Side-chain preferences of a minibinder against a Moritella anti-sigma factor antagonist

The target is an anti-sigma factor antagonist from Moritella, or possibly one domain of it. Its sequence is: MEMSRPHDGIIVLQVVHDLDTEHVVSIQPKLEALVDEYTENIILDFSSVHFIDSTGIGAIVFLFKRLTSQRRTLSLLKVSGQPYKLMTMLRVENAIPFIENITECDASRSA

The site is mostly helical and mixes hydrophobic side chains with polar and positively charged ones. The binder facing it is a helical protein of 79 residues, with this starting sequence: SPAEEEEDEILPVLARLASNRRREMAGVPGYTNEDILREIKRMLEDFGYTPEFIRRLMAQLRPEVARRAREARAAGLPQ

This is the structural model for those sequences.
């Protein structure tokens, strides 16, 4: 995983593996660190993610709920292919915005 | 009906999600199929499904989760 801060208040984390059971176990500590050790809003970059399963969905939902409780946002950058099909089938985009570029992160999108 | 078609489309995906979650949590004391079902229900609420749709879907999912758990145990797979 590669982390960057392109703007104040935003961390972009590039996911470099598919989000299946095997790889989610390896990245869970980093996701927990994003919750516990940082204050920024989070963008997960999906440009290199070609497959996700239910374990991966669970990890994304975990991160979303923890960040939301801290009044932080989660957006998914460049979701395509099988991840797009599975997540839209489940209506994930109703809770977790899909964006195509970092400037689409709408800071005014709130209740 | 369109609602029944949507239920039929997503039920297998949720059943797989539950099976994967069961495998991930294998060996964790006190974690049950009921915990898995509760987690899925909360996820569906977050994704904007109506309470009625969730109730109908969970009624179908519960026996399927139980069936898959029995089949995995019979095949010697992790719970």
């Amino acid at each position: 995983m590669e982390m960057s801060r392109p703007h104040d208040g935003i961390i972009v984390l590039q996911v470099v593996h598919d989000l299946d059971t095997e790889h989610v176990v390896s990245i869970q500590p980093k996701l927990e660190a994003l919750v516990d050790e940082y204050t920024e809003n989070i963008i997960l970059d999906f440009s290199s993610v070609h497959f996700i399963d239910s374990t991966g969905i669970g990890a994304i939902v975990f991160l979303f709920k923890r960040l939301t409780s801290q009044r932080r946002t989660l957006s998914l950058l460049k979701v395509s292919g099988q991840p797009y099909k599975l997540m839209t089938m489940l209506r994930v985009e109703n809770a977790i915005p899909f964006i195509e570029n970092i400037t689409e992160c709408d800071a005014s999108r709130s209740a | 009906s369109p609602a029944e078609e949507e239920e039929d489309e997503i039920l297998p995906v949720l059943a797989r999600l539950a099976s994967n979650r069961r495998r991930e949590m294998a060996g964790v004391p006190g974690y049950t199929n009921e915990d898995i079902l509760r987690e899925i229900k909360r996820m569906l609420e977050d994704f904007g499904y109506t309470p009625e749709f969730i109730r109908r879907l969970m009624a179908q999912l519960r026996p399927e989760v139980a069936r898959r758990a029995r089949e995995a145990r019979a095949a010697g797979l992790p719970q």

One side of the target site comprises Ser54, Thr55, Ile57, Gly58, Val61, Phe64 and Lys65. The other comprises Leu86, Met89, Leu90, Val92, Asn94 and Ala95, with Arg91 in a loop. Nothing here has been assayed, and all structures and effects on binding are a model's predictions. Each candidate is made from the template, meaning the best design so far, and compared with it.

The first candidate changes asparagine 20 to aspartate in the binder's first helix, and predicted binding is reduced. Asn20 hydrogen bonds to target Ser54, whereas the aspartate variant cannot be placed on the target with confidence. Aspartate is similar in size but is charged and lacks the amide's hydrogen bond donor, so a neutral donor may suit this spot better.

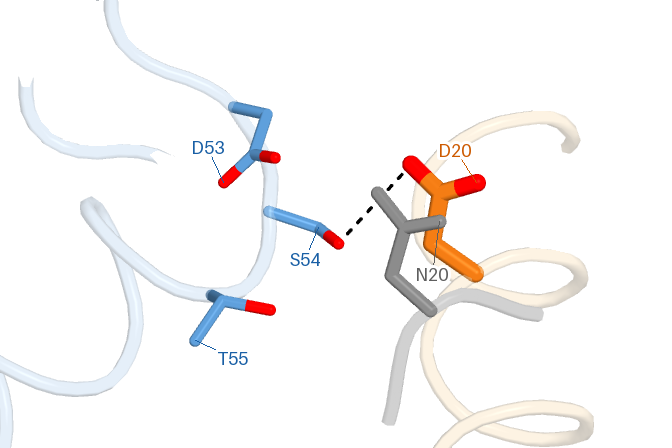
Asparagine 20 to aspartate, with the old side chain in gray, the new one in orange, and target Asp53, Ser54 and Thr55 in blue. Dashes in these pictures mark polar contacts in a single prediction; the text goes by what most predictions agree on, which may be fewer bonds.

Changing tyrosine 49 to leucine, in the loop after the binder's second helix, ranks far lower. Tyr49 lies against target Leu90 and Arg91 and hydrogen bonds to the backbone of Leu90. No reliable complex emerges with leucine, which is hydrophobic but has neither the flat ring nor the hydroxyl. Both features probably help the loop sit here.

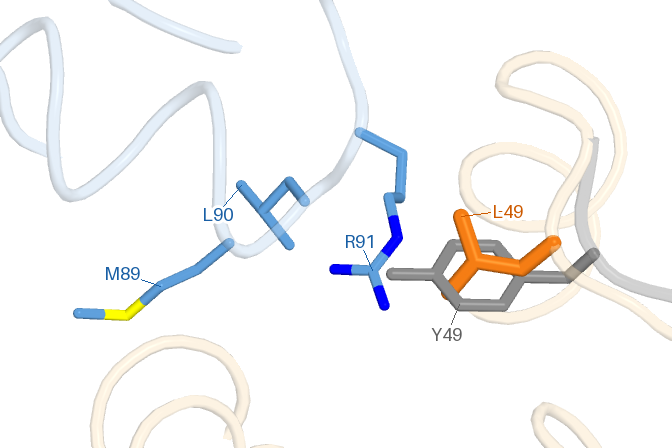
Tyrosine 49 to leucine, beside target Met89, Leu90 and Arg91.

The substitution of phenylalanine 47 to methionine, in the second helix, is predicted to weaken binding greatly. Phe47 touches target Val61, Leu90, Arg91 and Val92, linking both sides of the site, and its backbone hydrogen bonds to Asn94. The variant's placement is uncertain. A flexible chain may fill this space less well than a rigid ring.

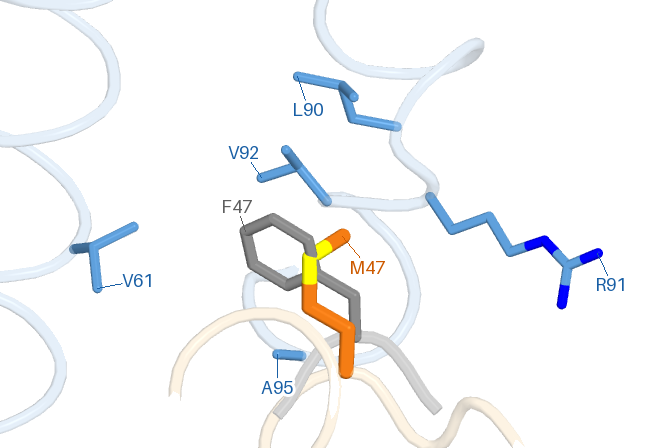
Phenylalanine 47 to methionine, overlaid on the template's pose, with target Val61, Leu90, Arg91 and Val92.

The next candidate combines glutamate 9 to leucine, isoleucine 10 to phenylalanine and phenylalanine 47 to valine, and it underperforms badly in silico. In the template's first helix, Glu9 rests on target Met89 and Ile10 grazes it. The variant has no dependable pose. Valine is probably too short to replace the ring at 47, though its effect cannot be separated from the other two.

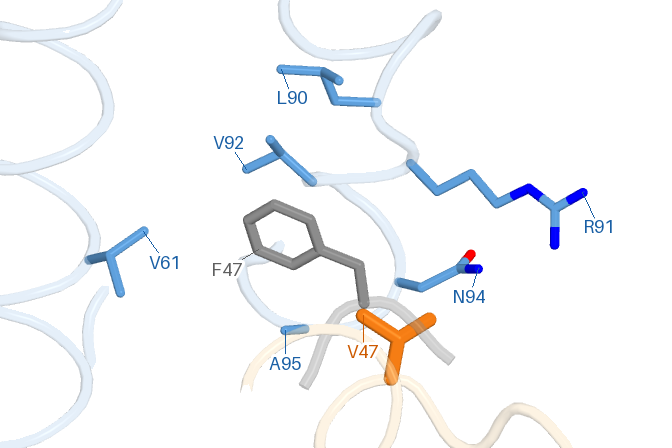
Phenylalanine 47 to valine, overlaid on the template's pose, with target Val61, Leu90, Val92 and Asn94.

With glycine 48 to glutamine, in the binder's loop, predicted binding is improved. Gly48 only brushes target Arg91, while Gln48 lies against target Asn94 and hydrogen bonds to its backbone. This added polar contact seems to outweigh the loss of the bond between binder Asn20 and target Ser54. The candidate becomes the template.

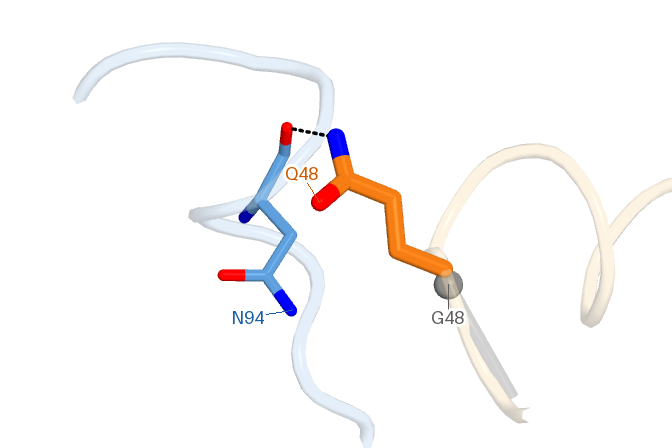
Glycine 48 to glutamine, beside target Asn94.

Three first-helix substitutions, glutamate 6 to aspartate, leucine 17 to alanine and arginine 23 to tyrosine, together rank far lower. In the template, Glu6 forms a salt bridge with target Arg91, Leu17 meets target Ser54 through packing and a backbone hydrogen bond, and Arg23 has no stable partner. The model cannot settle on a complex for the variant. Shortening two contacting side chains is a plausible cause, but neither change is tested alone.

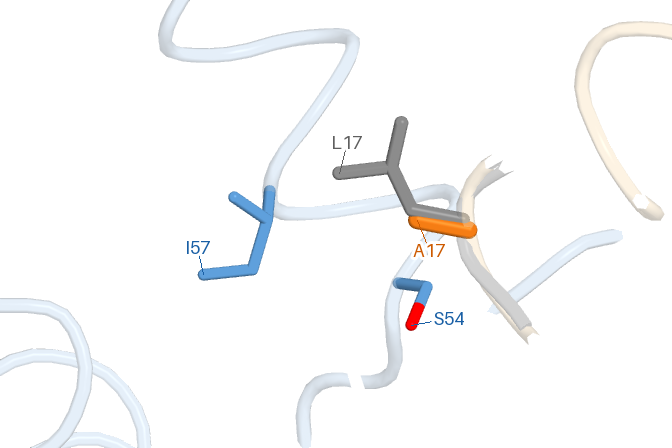
Leucine 17 to alanine, overlaid on the template's pose, with target Ser54 and Ile57.

Changing phenylalanine 47 to tyrosine makes predicted affinity much lower. In this template Phe47 nestles against target Arg91, Val92 and Ala95, and with tyrosine the binder's position becomes uncertain. The only addition is a hydroxyl, which suggests that the space is too tight or too nonpolar to accept one.

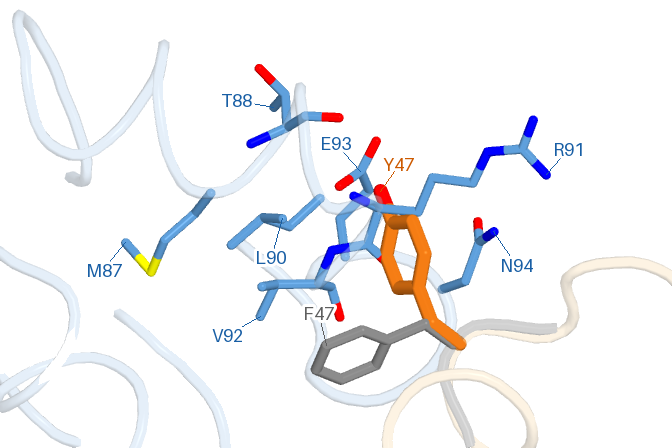
Phenylalanine 47 to tyrosine, overlaid on the template's pose, with target Leu90, Arg91, Val92 and Asn94.

A candidate with glutamate 6 to isoleucine ranks lower than the template. The salt bridge to target Arg91 disappears, and Ile6 finds no lasting contact in its place. The position appears to contribute through its negative charge, which a hydrocarbon side chain cannot supply.

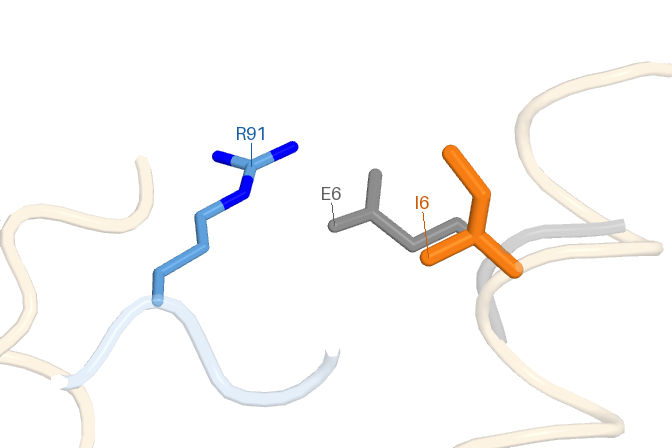
Glutamate 6 to isoleucine, near target Arg91.

Combining glutamate 9 to arginine, asparagine 20 to aspartate and arginine 23 to lysine sharply reduces predicted binding. Arg9 only skims target Met89, Asp20 loses the hydrogen bond that Asn20 now makes to target Thr55, and position 23 remains unengaged. The binder also shifts: its Val13 moves from target Leu86 and Leu90 to Met89, its Leu17 reaches Leu86, and its Met43 leaves Val61. Binder Glu24 ends up near target Asp53, where the like charges may repel. No single substitution can be blamed.

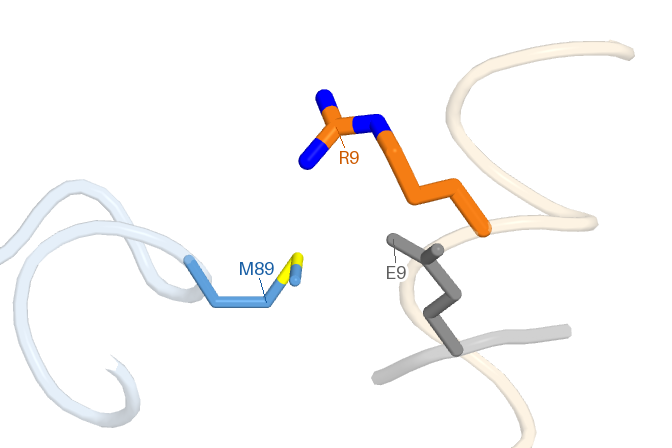
Glutamate 9 to arginine, beside target Met89.

Another candidate carries isoleucine 10 to methionine, asparagine 20 to lysine and glutamate 39 to tryptophan, and it ranks far lower. Ile10 normally contacts target Leu90 and Asn20 bonds to target Thr55, while Glu39 in the second helix has no regular contact. The variant yields no trustworthy pose. A long, charged lysine may fit poorly where a short amide sits, although the other substitutions could matter as much.

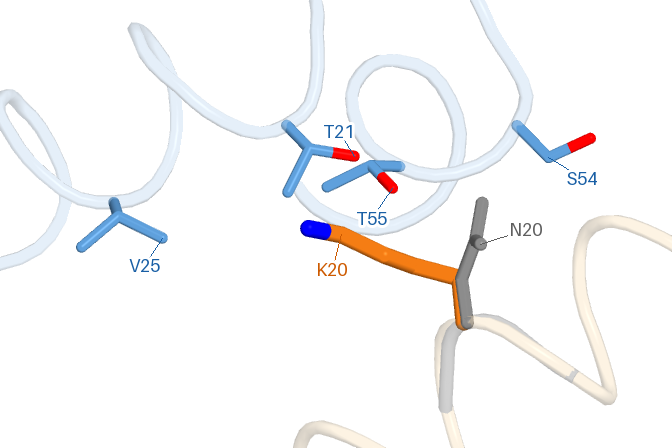
Asparagine 20 to lysine, overlaid on the template's pose, with target Thr21, Val25, Ser54 and Thr55.

Changing methionine 43 to tryptophan, in the second helix, is predicted to weaken binding substantially. Both side chains rest on target Val61, so the contacts do not explain the result. One possibility is that the bulky indole adapts less easily than methionine to the target helix.

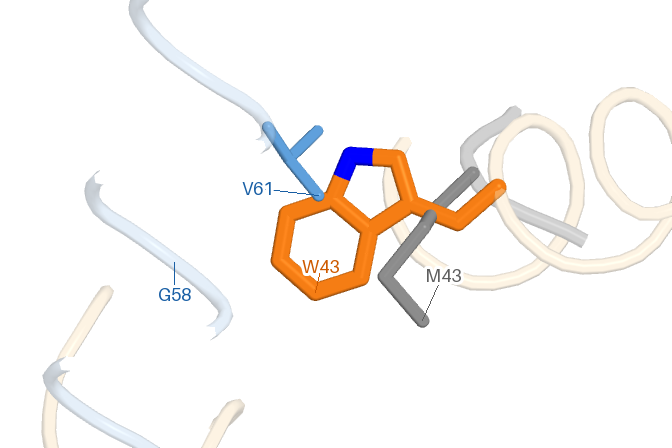
Methionine 43 to tryptophan, beside target Gly58 and Val61.

The substitution of phenylalanine 53 to glutamate, in the binder's third helix, greatly improves predicted binding. Phe53 has no consistent contact with the target, but Glu53 forms a salt bridge with Arg91, and binder Leu17 gains contact with target Ile57. The likely benefit is a second acidic partner for Arg91 in place of an unengaged hydrophobic ring. This candidate, with Gln48 and Glu53, becomes the template.

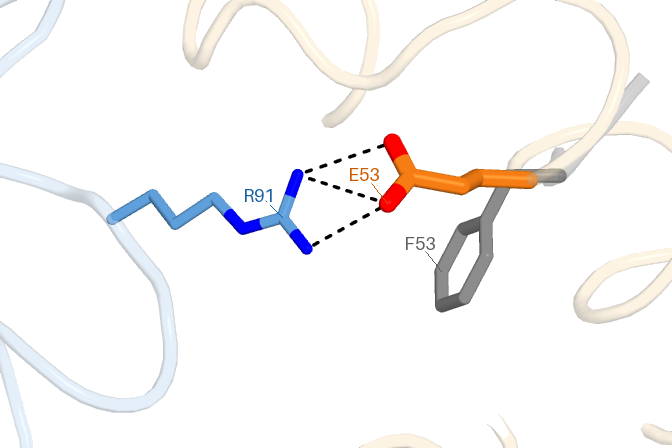
Phenylalanine 53 to glutamate, near target Arg91.

Taken together, leucine 17 to threonine, tyrosine 49 to aspartate and glutamate 53 to tryptophan give much lower predicted affinity. In the template, Leu17 touches target Ser54 and Ile57, Tyr49 engages Leu90 and Arg91, and Glu53 pairs with Arg91. The variant cannot be positioned reliably, perhaps because it gives up a hydrophobic contact, an aromatic ring and a salt bridge at once.

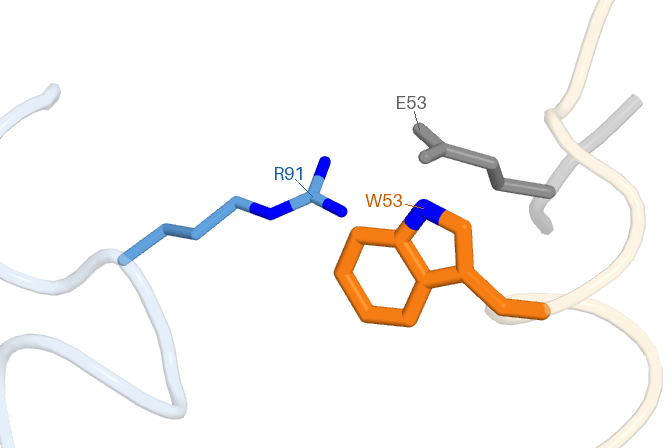
Glutamate 53 to tryptophan, overlaid on the template's pose, with target Arg91.

On its own, glutamate 9 to arginine underperforms in silico by a wide margin. Glu9 lightly touches target Met89, whereas Arg9 lies against target Phe64, across the site, with the binder in a different pose. Reversing this charge may unsettle the original arrangement.

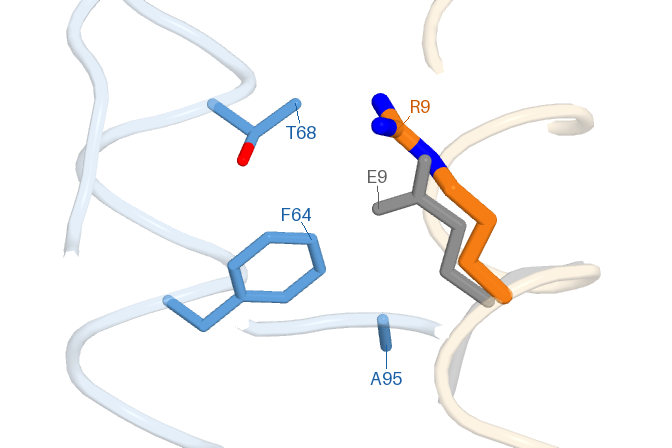
Glutamate 9 to arginine, with the template binder overlaid on the candidate's pose, near target Phe64, Thr68 and Ala95.

When glutamate 9 to arginine comes with arginine 16 to asparagine and arginine 42 to glutamate, the candidate outperforms the template in silico. Arg9 now rests against target Met89, which Glu9 only grazes. Position 16 in the first helix brushes target Ser54 before and after, and position 42 in the second has no persistent contact in either form. Since Arg9 alone ranks far lower, one or both companions must matter, though their contacts do not show how. Removing two arginines may offset the added positive charge. All three substitutions enter the template.

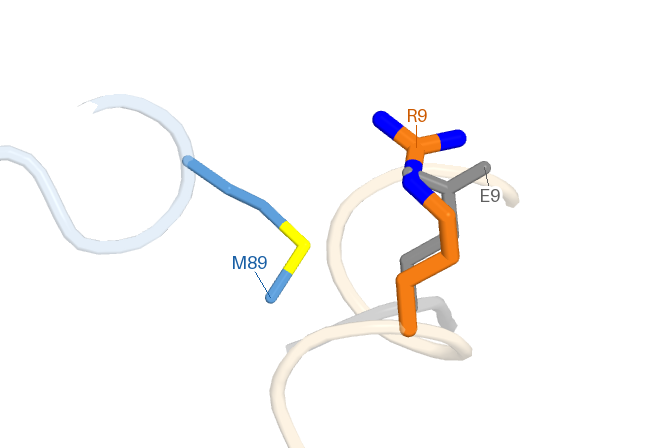
Glutamate 9 to arginine, shown with target Met89.

Changing isoleucine 10 to valine leaves predicted binding essentially unchanged. Val10 keeps the contacts that Ile10 makes with target Met89 and Leu90, so a branched hydrophobic side chain one carbon smaller seems sufficient. The template retains isoleucine.

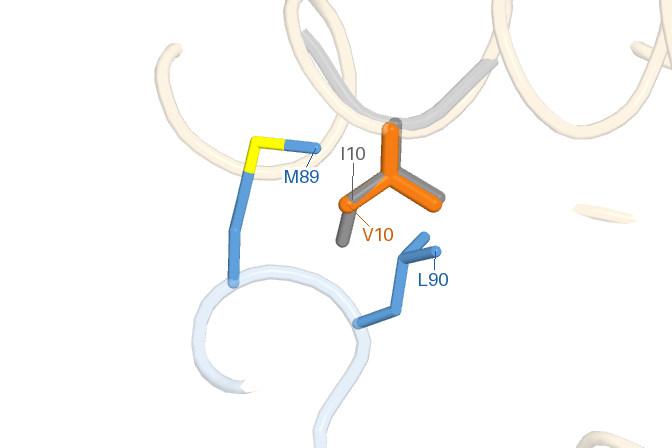
Isoleucine 10 to valine, beside target Met89 and Leu90.

A candidate with phenylalanine 47 to leucine ranks far lower. Of the ring's contacts with target Arg91, Val92 and Ala95, leucine keeps only Val92, and the backbone hydrogen bond to Asn94 is gone. Binder Ile10 also loses target Met89, and binder Asp46 loses target Phe64. Hydrophobicity alone appears insufficient, and the ring's shape may help seat both helices.

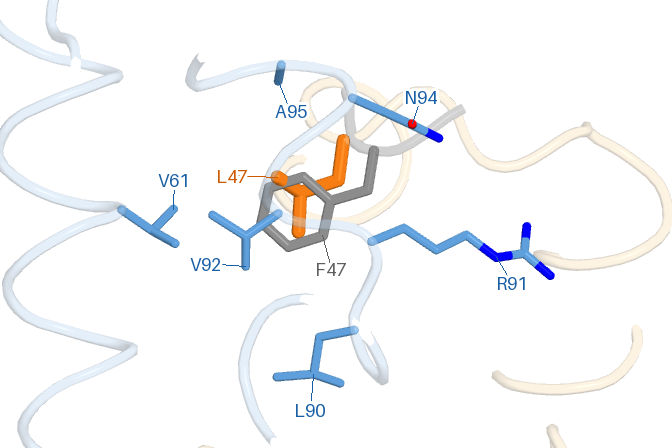
Phenylalanine 47 to leucine, with target Arg91, Val92, Asn94 and Ala95.

The best design overall carries glutamate 9 to arginine, arginine 16 to asparagine, arginine 42 to glutamate, glycine 48 to glutamine and phenylalanine 53 to glutamate. It ranks far higher than the starting design, and its interface is predicted with confidence. Its sequence is: SPAEEEEDRILPVLANLASNRRREMAGVPGYTNEDILREIKEMLEDFQYTPEEIRRLMAQLRPEVARRAREARAAGLPQ

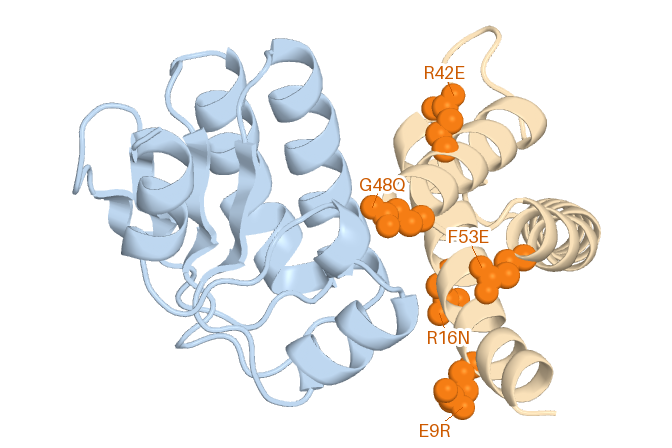
The whole final complex, with the target in pale blue, the binder in pale orange and the side chains that differ from the start as orange spheres.

Against this target, the predictions favor a binder built around two aromatic residues: phenylalanine at 47, against target Arg91, Val92 and Ala95, and tyrosine at 49, which covers target Leu90 and bonds to its backbone. Between them, glutamine at 48 adds a hydrogen bond to target Asn94. Glutamates at binder positions 6 and 53 are favored as partners for target Arg91. Binder Asp46 pairs with target Lys65 and binder Val13 touches target Leu90, although neither position is varied.

Around this core, the predictions favor moderately sized hydrophobic residues on the binder, with isoleucine or valine at 10 and methionine at 43, plus a neutral amide at 20 for target Ser54 and Thr55. Leucine at 17 also appears suitable, though it is changed only in combinations. Arginine at 9 is favored only alongside the substitutions at 16 and 42. The predictions argue against a smaller, more flexible or hydroxylated side chain at 47, loss of the tyrosine at 49, tryptophan at 43, aspartate at 20, and hydrophobic residues in place of either glutamate that pairs with target Arg91.